# Editing a nanobody against a Caldilineaceae nucleotidyltransferase domain

The target is a nucleotidyltransferase domain-containing protein from unclassified Caldilineaceae, possibly a single domain of it: MPFDTSVLDEAIERRSKRLEEERKRLFAQTISLLDKHSCHFGIRSAYIFGSLAQPRRFREHSDVDIAIETSRPELLTEAIGRFSSLLERDVDLVDLSVVPFADRIRREGVPWTPKSS

The starting binder, a nanobody numbered sequentially along its chain: EVQLQASGGGLVQAGGSLRLSCAASGRISRRSYLAWFRQAPGKEREFVTAIMWNKDITSYTDSVKGRFTISRDNAKNTVYLEMNSLKPEDTAVYYCATGDTTASVTGSWEDSFKYWGQGTQVTVSS

Predicted starting complex, target first:
């Protein structure tokens, strides 16, 4: 008879489900922050990418990764600090106009745009 | 300050393979990305591929997609370029460089690369 690993397998599955629910919750919080703060920071559009955007890839210490198109790139560092404080988590804001990853991020990320007025 | 050393170049026949390494000394921040550029004689330097230092996000120029693979080893502060199915058109001096995803620049994204390594020659014979 092979080893019965059912207790370990069940624990791994519970942790995975818990992390996935946390991913969904943090994703919704991130959307809410973009909705509330995008005008101030000049964010015209964004993509949530990395593990936050990928089912079952989120881990307890994962960053929040957001790529943006912004009219106010000078505010990027301030925006990073504000979002990190509000989410109580490391946040990476990536300006799509100044990185070589824009095509990949647009393809694989989850888009966000400001709500219509 | 970051110093970059590219190595692994050489002479290879068309269809062959090479592996380039870019070793960094100094601190590489979690917001950094490393890239390979190449410059053939008489041509302007062109982007080949890049990888984010702390994430599995890569980008490739079209002419190398499917043939080249970039990877990293954070413990060794090293980025690798696996080059397969090499063509004479790949002949160039290959450079590695590092940039930062939060850099504020007023030009092309290529201006965001602050530190550049010495080049390594790749020659692909027909």
């Amino acid at each position: 008879m092979p080893f019965d690993t059912s207790v370990l397998d069940e624990a791994i599955e519970r942790r995975s489900k818990r992390l996935e629910e946390e991913r969904k919750r943090l994703f919704a919080q991130t959307i809410s922050l973009l909705d509330k703060h995008s005008c101030h920071f000049g964010i015209r559009s964004a993509y949530i990418f990395g593990s936050l955007a990928q089912p079952r890839r989120f881990r307890e210490h994962s960053d929040v990764d957001i790529a943006i198109e912004t009219s106010r790139p000078e505010l990027l560092t301030e925006a990073i600090g504000r979002f990190s404080s509000l989410l109580e988590r490391d946040v990476d804001l990536v300006d799509l106009s100044v990185v070589p990853f824009a095509d990949r991020i647009r393809r694989e990320g989850v888009p966000w745009t400001p709500k219509s007025s | 300050e970051v110093q970059l050393q590219a190595s692994g170049g050489g002479l290879v026949q068309a269809g062959g393979s090479l592996r380039l390494s870019c070793a960094a000394s100094g601190r590489i921040s979690r917001r950094s990305y490393l890239a390979w550029f190449r410059q053939a004689p008489g041509k302007e330097r062109e982007f080949v591929t890049a990888i984010m230092w702390n994430k599995d996000i890569t980008s490739y120029t079209d002419s190398v997609k499917g043939r080249f693979t970039i990877s990293r080893d954070n413990a060794k502060n090293t980025v690798y370029l696996e080059m397969n199915s090499l063509k004479p058109e790949d002949t160039a001096v290959y450079y590695c460089a590092t940039g930062d995803t939060t850099a504020s620049v007023t030009g092309s994204w290529e201006d965001s690369f602050k530190y550049w390594g010495q080049g390594t020659q790749v020659t692909v014979s027909s």

All structures and binding changes here are computer predictions, not laboratory measurements.

## Step 1: lysine 55 to asparagine, valine 105 to tryptophan, serine 112 to valine

Q: Binder Lys55, in CDR2, forms salt bridges with target Asp63, Asp65 and Asp92. In CDR3, Val105 packs against target Val98, and Ser112 grazes it. If we make these edits, do we lose affinity?

A: Yes, predicted affinity falls sharply, and no reliable pose emerges. Removing a positive charge from an acidic cluster is a plausible cause, but the edits cannot be separated. The starting design remains our baseline.

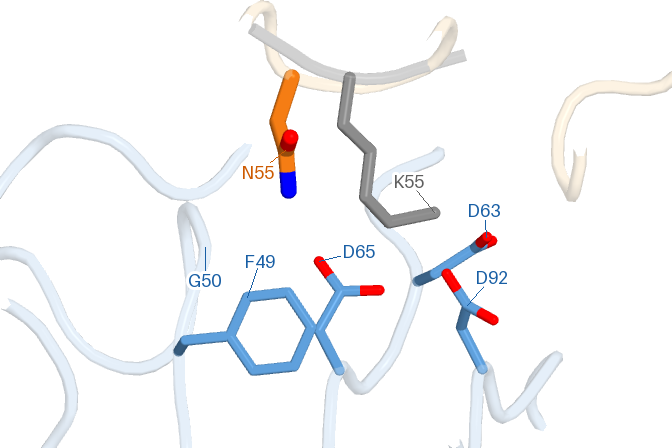
Lysine 55 to asparagine near target Asp63, Asp65 and Asp92, with the old side chain gray, the new one orange and target residues blue. These views use one predicted model apiece and draw its polar contacts as dashes; only those that persist from model to model count as bonds in the text.

## Step 2: serine 108 to proline

Q: Binder Ser108, in CDR3, has no stable contact with the target. If proline here were the only difference from the baseline, would binding stay the same?

A: Yes, predicted binding is about the same. Proline makes no stable contact either, although neighbouring Trp109 loses its packing against target Val99. The loop seems to tolerate the stiffer residue. We keep the baseline.

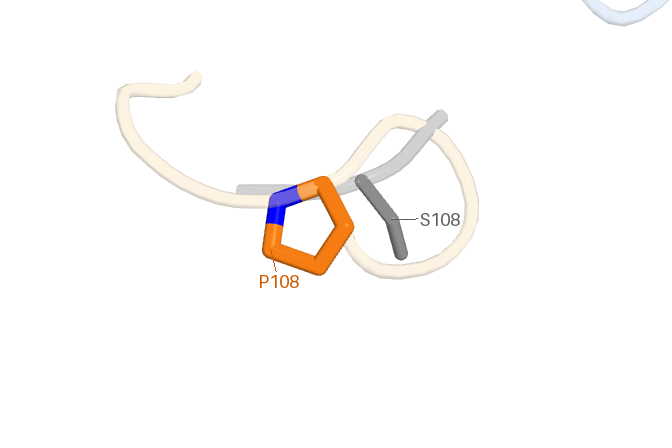
Serine 108 to proline, with no target residue close enough to draw.

## Step 3: methionine 52 to valine

Q: Binder Met52, in CDR2, rests against target Phe49 and Phe101. Would valine be worth keeping?

A: No, predicted binding declines steeply, leaving no dependable pose. Valine is also hydrophobic, but it is short and branched, and probably cannot reach these rings as flexible methionine does. Met52 stays.

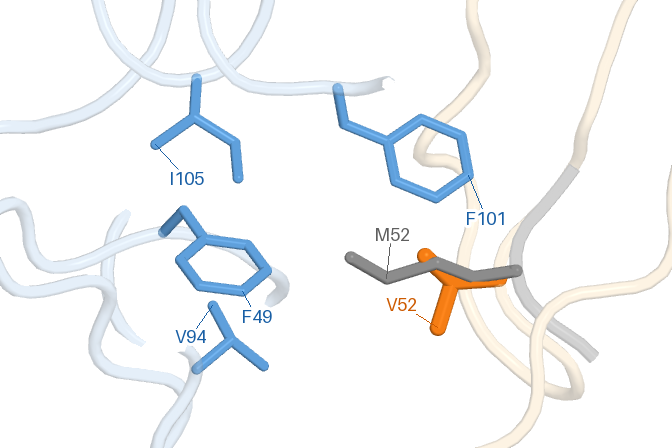
Methionine 52 to valine near target Phe49, Val94, Phe101 and Ile105.

## Step 4: threonine 58 to aspartate

Q: Binder Thr58, in CDR2, hydrogen bonds to target Arg104 through both backbone and side chain. Does the aspartate variant outperform the baseline?

A: No, they are predicted to perform alike. The backbone bond survives, and a salt bridge replaces the side-chain bond. Perhaps the added attraction only repays the cost of drawing charges away from water. We retain Thr58.

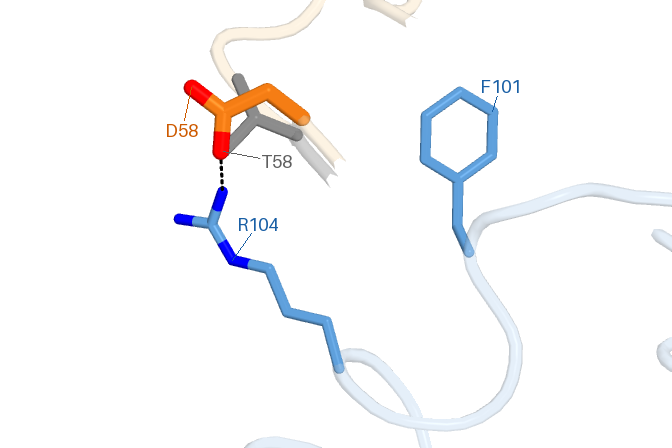
Threonine 58 to aspartate beside target Phe101 and Arg104.

## Step 5: threonine 102 to isoleucine

Q: Binder Thr102, in CDR3, only brushes target Leu76, Ile80 and Leu93. Is isoleucine worth trying?

A: Probably, yes: a large gain in binding is predicted. Ile102 packs against Leu76, and new backbone hydrogen bonds join binder Thr101 to target Asp95 and binder Trp109 to target Ser97. Meanwhile, binder Arg30 leaves target Asp90, and Arg31 lets go of target Val91 and Asp92.

The gain may come from CDR3 settling against the target as much as from the greasier side chain itself. This design becomes the baseline.

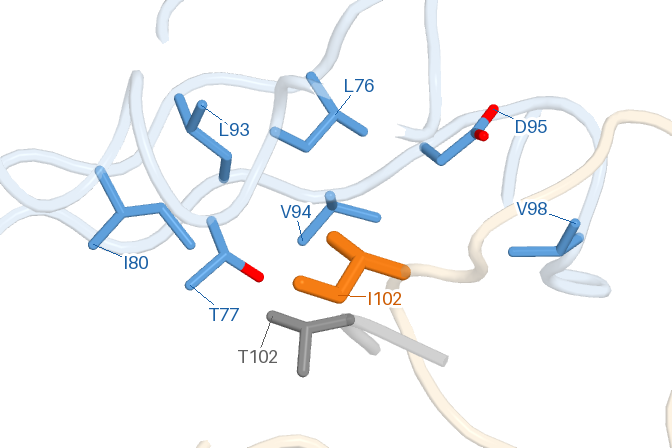
Threonine 102 to isoleucine near target Leu76, Ile80 and Leu93.

## Step 6: asparagine 54 to isoleucine, serine 59 to alanine, isoleucine 102 to aspartate

Q: In CDR2, binder Asn54 lightly touches target Asp63 and Asp92, while Ser59 hydrogen bonds to the backbone of target Pro100 and packs against Phe101. Binder Ile102 meets target Leu76. Are these edits likely to be harmful?

A: Yes, a severe loss is predicted, with no trustworthy pose. Any of them could contribute: isoleucine offers the acids no polar partner, alanine lacks serine's hydroxyl, and aspartate brings charge to a hydrophobic patch. None is kept.

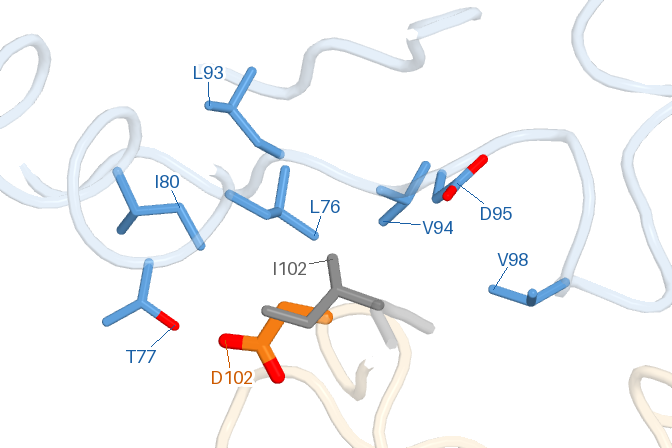
Isoleucine 102 to aspartate near target Leu76, Ile80 and Leu93.

## Step 7: threonine 101 to methionine

Q: Binder Thr101, in CDR3, packs against target Val94 and Val99 and shares a backbone hydrogen bond with Asp95. Do we lose affinity with methionine?

A: Yes, predicted affinity drops greatly. Met101 still touches both valines, but the Asp95 bond disappears, as do binder Trp109's contacts with target Ser97 and Val99. Binder Arg31 regains its earlier partners, evidently without compensating. The longer side chain may push CDR3 out of place. Thr101 stays.

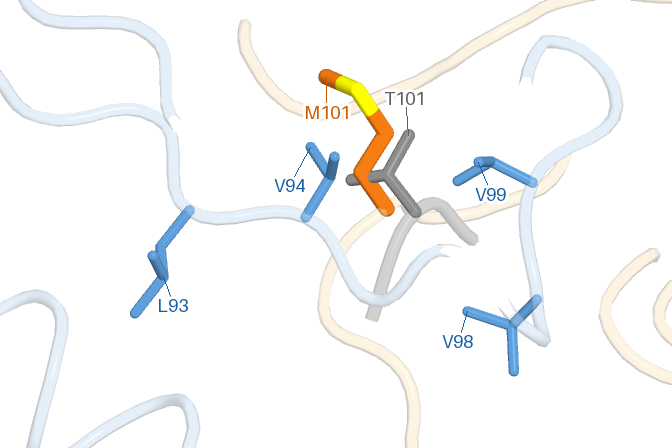
Threonine 101 to methionine near target Leu93, Val94, Val98 and Val99.

## Step 8: arginine 31 to valine, lysine 55 to arginine, serine 104 to tryptophan

Q: Binder Arg31, in CDR1, now lies against target Ile80, Lys55 bridges the target's aspartate cluster, and Ser104, in CDR3, skims target Pro73 and Glu74. With these edits alone, would binding stay the same?

A: No, it is predicted to decrease drastically, and the pose becomes uncertain. Keeping a positive charge at 55 does not protect this combination, though lost reach at 31 or added bulk at 104 could equally be responsible. The baseline stands.

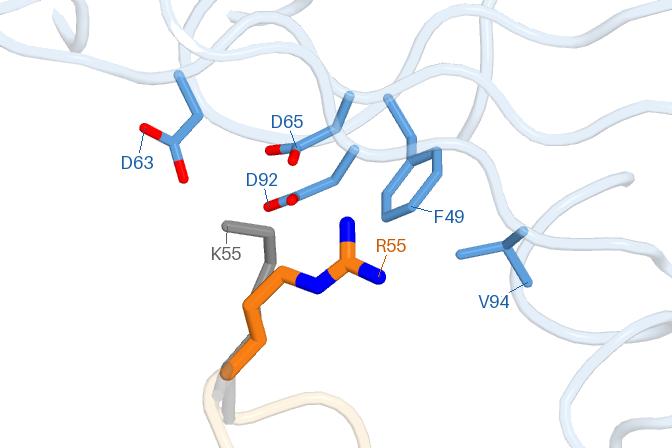
Lysine 55 to arginine, overlaid on the baseline pose near target Asp63, Asp65 and Asp92.

## Step 9: arginine 30 to methionine, threonine 106 to aspartate, serine 108 to aspartate

Q: Binder Arg30, in CDR1, forms salt bridges with target Asp63 and Asp92. In CDR3, Thr106 has no lasting contact, and Ser108 just reaches target Ser97. Would these edits be worth keeping?

A: No, predicted binding declines heavily, with no convincing pose. Together they remove a positive charge and add negative ones, which plausibly suits an acidic site poorly. We cannot apportion the loss, and we discard the set.

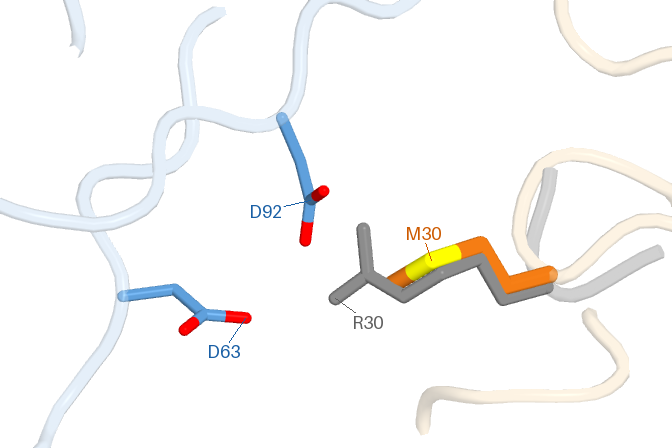
Arginine 30 to methionine, overlaid on the baseline pose beside target Asp63 and Asp92.

## Step 10: tryptophan 109 to histidine

Q: Binder Trp109, in CDR3, covers target Val98, Val99 and Pro100 and shares a backbone hydrogen bond with Ser97. Does the histidine variant outperform the baseline?

A: No, it is predicted to underperform. His109 holds no stable target contact. Its smaller, more polar ring probably cannot cover this hydrophobic loop. We keep Trp109.

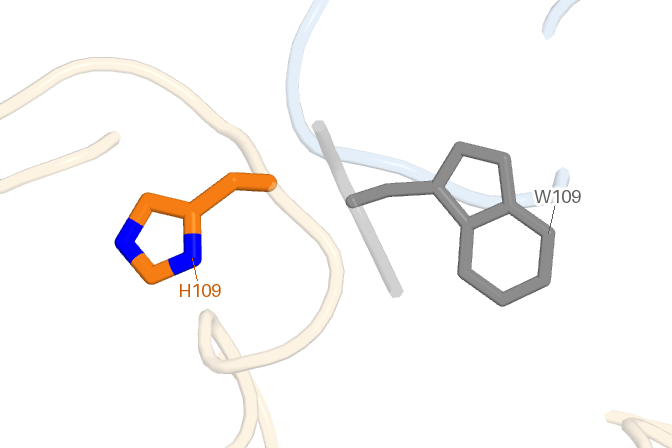
Tryptophan 109 to histidine, with the old binder overlaid on the new pose and no target residue close enough to draw.

## Step 11: threonine 101 to tyrosine

Q: Binder Thr101 still sits against target Val94 and Val99, its backbone bonded to Asp95. Is tyrosine worth it?

A: Probably not: predicted binding falls a long way, and no pose is credible. Since methionine also fares badly, the likely lesson is that this position has little spare room. The baseline is unchanged.

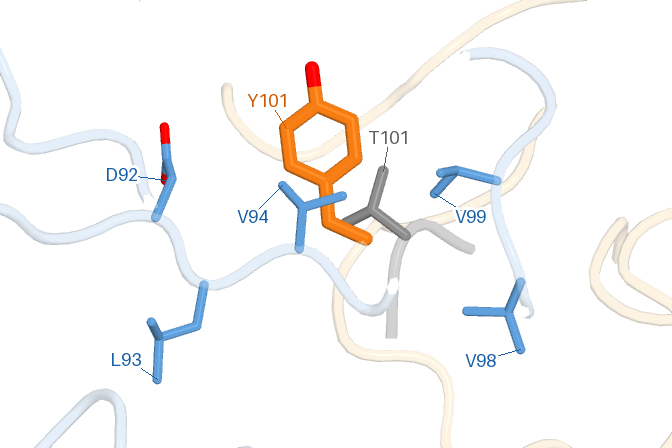
Threonine 101 to tyrosine near target Asp92, Val94 and Val99.

## Step 12: serine 59 to aspartate

Q: Binder Ser59 hydrogen bonds to the backbone of target Pro100 and touches Phe101. Is aspartate likely to be harmful?

A: Yes, it is predicted to be very harmful, leaving no reliable pose. Serine's hydroxyl can donate a hydrogen bond to proline's carbonyl oxygen. Charged aspartate cannot, and would also crowd a nonpolar ring, which may explain the loss. Ser59 stays.

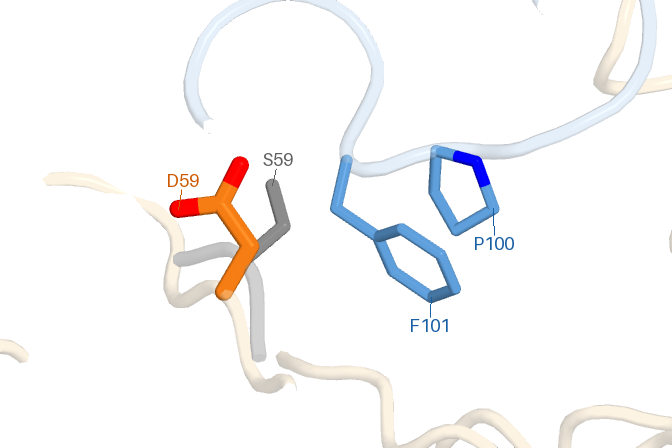
Serine 59 to aspartate beside target Pro100 and Phe101.

## Step 13: arginine 30 to aspartate

Q: Binder Arg30 pairs with target Asp63 and Asp92. If we reverse its charge, do we lose affinity?

A: Yes, predicted affinity plunges, and the pose is no longer dependable. Attraction presumably turns to repulsion. This lone edit supports a need for positive charge here, consistent with the methionine-containing variant in step 9. We retain Arg30.

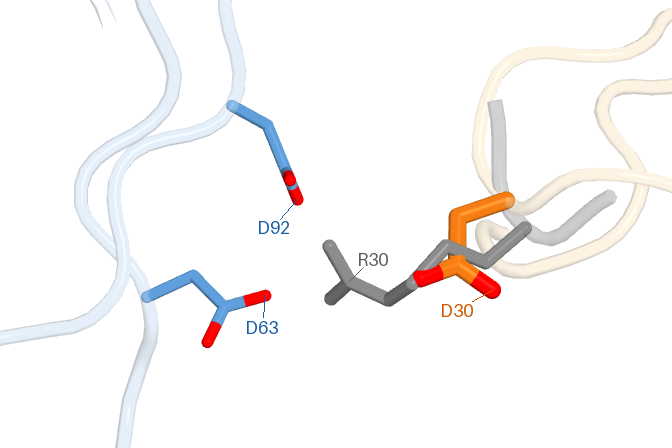
Arginine 30 to aspartate, overlaid on the baseline pose beside target Asp63 and Asp92.

## Step 14: tyrosine 33 to methionine, isoleucine 57 to phenylalanine, isoleucine 102 to threonine

Q: Binder Tyr33, in CDR1, packs along target Val98 through Phe101 and hydrogen bonds to Val98's backbone. Ile57, in CDR2, touches target Phe101, and Ile102 meets target Leu76. With only these differences, would binding stay the same?

A: No, it is predicted to increase. Met33 gives up Val98 but keeps Val99, Pro100 and Phe101. Phe57 spreads across target Phe49, Phe101, Arg104 and Ile105. The restored Thr102 packs against Leu76, so that contact does not require isoleucine.

Elsewhere, binder Asn54 gains a hydrogen bond to target Asp92, while Thr58 loses its side-chain bond to target Arg104 and Trp109 its backbone bond to target Ser97. Broader aromatic packing is an appealing explanation, but no edit is isolated. The whole set enters the baseline.

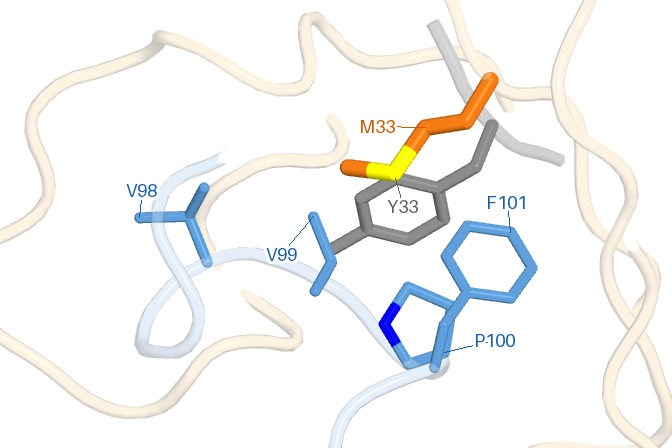
Tyrosine 33 to methionine near target Val98, Val99, Pro100 and Phe101.

## Step 15: serine 112 to valine

Q: Binder Ser112 now packs against target Val98 and hydrogen bonds to its backbone. Would valine be worth keeping?

A: No, predicted binding declines sharply. Val112 still touches Val98 but cannot make the side-chain hydrogen bond. Binder Thr101 also loses its bond to target Asp95, Trp109 leaves target Val99, and Phe113 leaves target Pro100. The hydroxyl probably helps hold CDR3 in position. Ser112 stays.

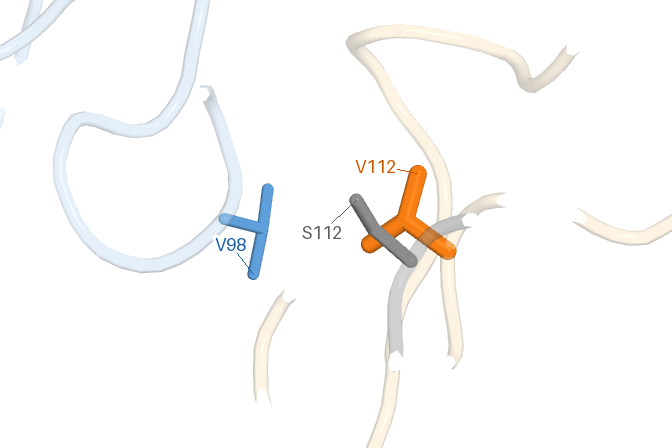
Serine 112 to valine beside target Val98.

## What the target wants from a binder

The best design comes from step 14: EVQLQASGGGLVQAGGSLRLSCAASGRISRRSMLAWFRQAPGKEREFVTAIMWNKDFTSYTDSVKGRFTISRDNAKNTVYLEMNSLKPEDTAVYYCATGDTTASVTGSWEDSFKYWGQGTQVTVSS

It differs from the start only by Met33 and Phe57, yet is predicted to bind far better, with a confidently modelled interface.

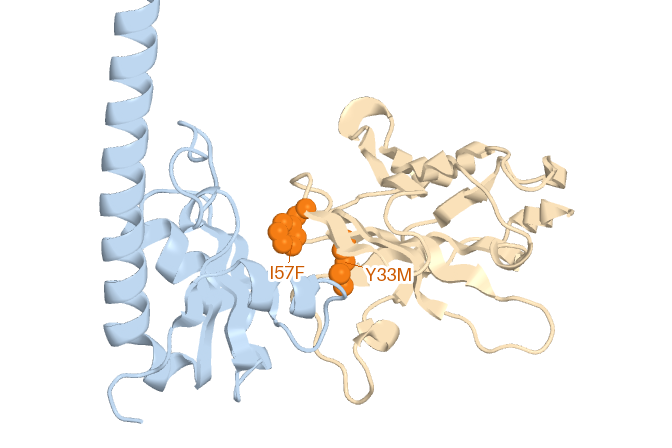
The final complex, with the target pale blue, the binder pale orange and side chains that differ from the start as orange spheres.

The predictions favor positive charge facing target Asp63, Asp65 and Asp92, supplied by binder Arg30 and Lys55. The evidence is more direct for Arg30, since Lys55 changes only alongside other edits.

They favor hydrophobic side chains with enough reach around target Phe49 and Val98 through Phe101. Binder Met33, Met52, Phe57 and Trp109 provide this, supported by Phe47, Ala50, Val105 and Phe113. Against target Leu76, either threonine or isoleucine can serve at binder position 102.

They also favor small residues where hydrogen bonds meet the target's backbone: binder Ser59 and Ser112 for their hydroxyls, and Thr101 for its apparently snug fit. Proline at binder 108 and aspartate at 58 make little difference. The edits the predictions advise against are acids at 30 or 59, smaller side chains at 52 or 109, added bulk at 101, and loss of the hydroxyl at 112.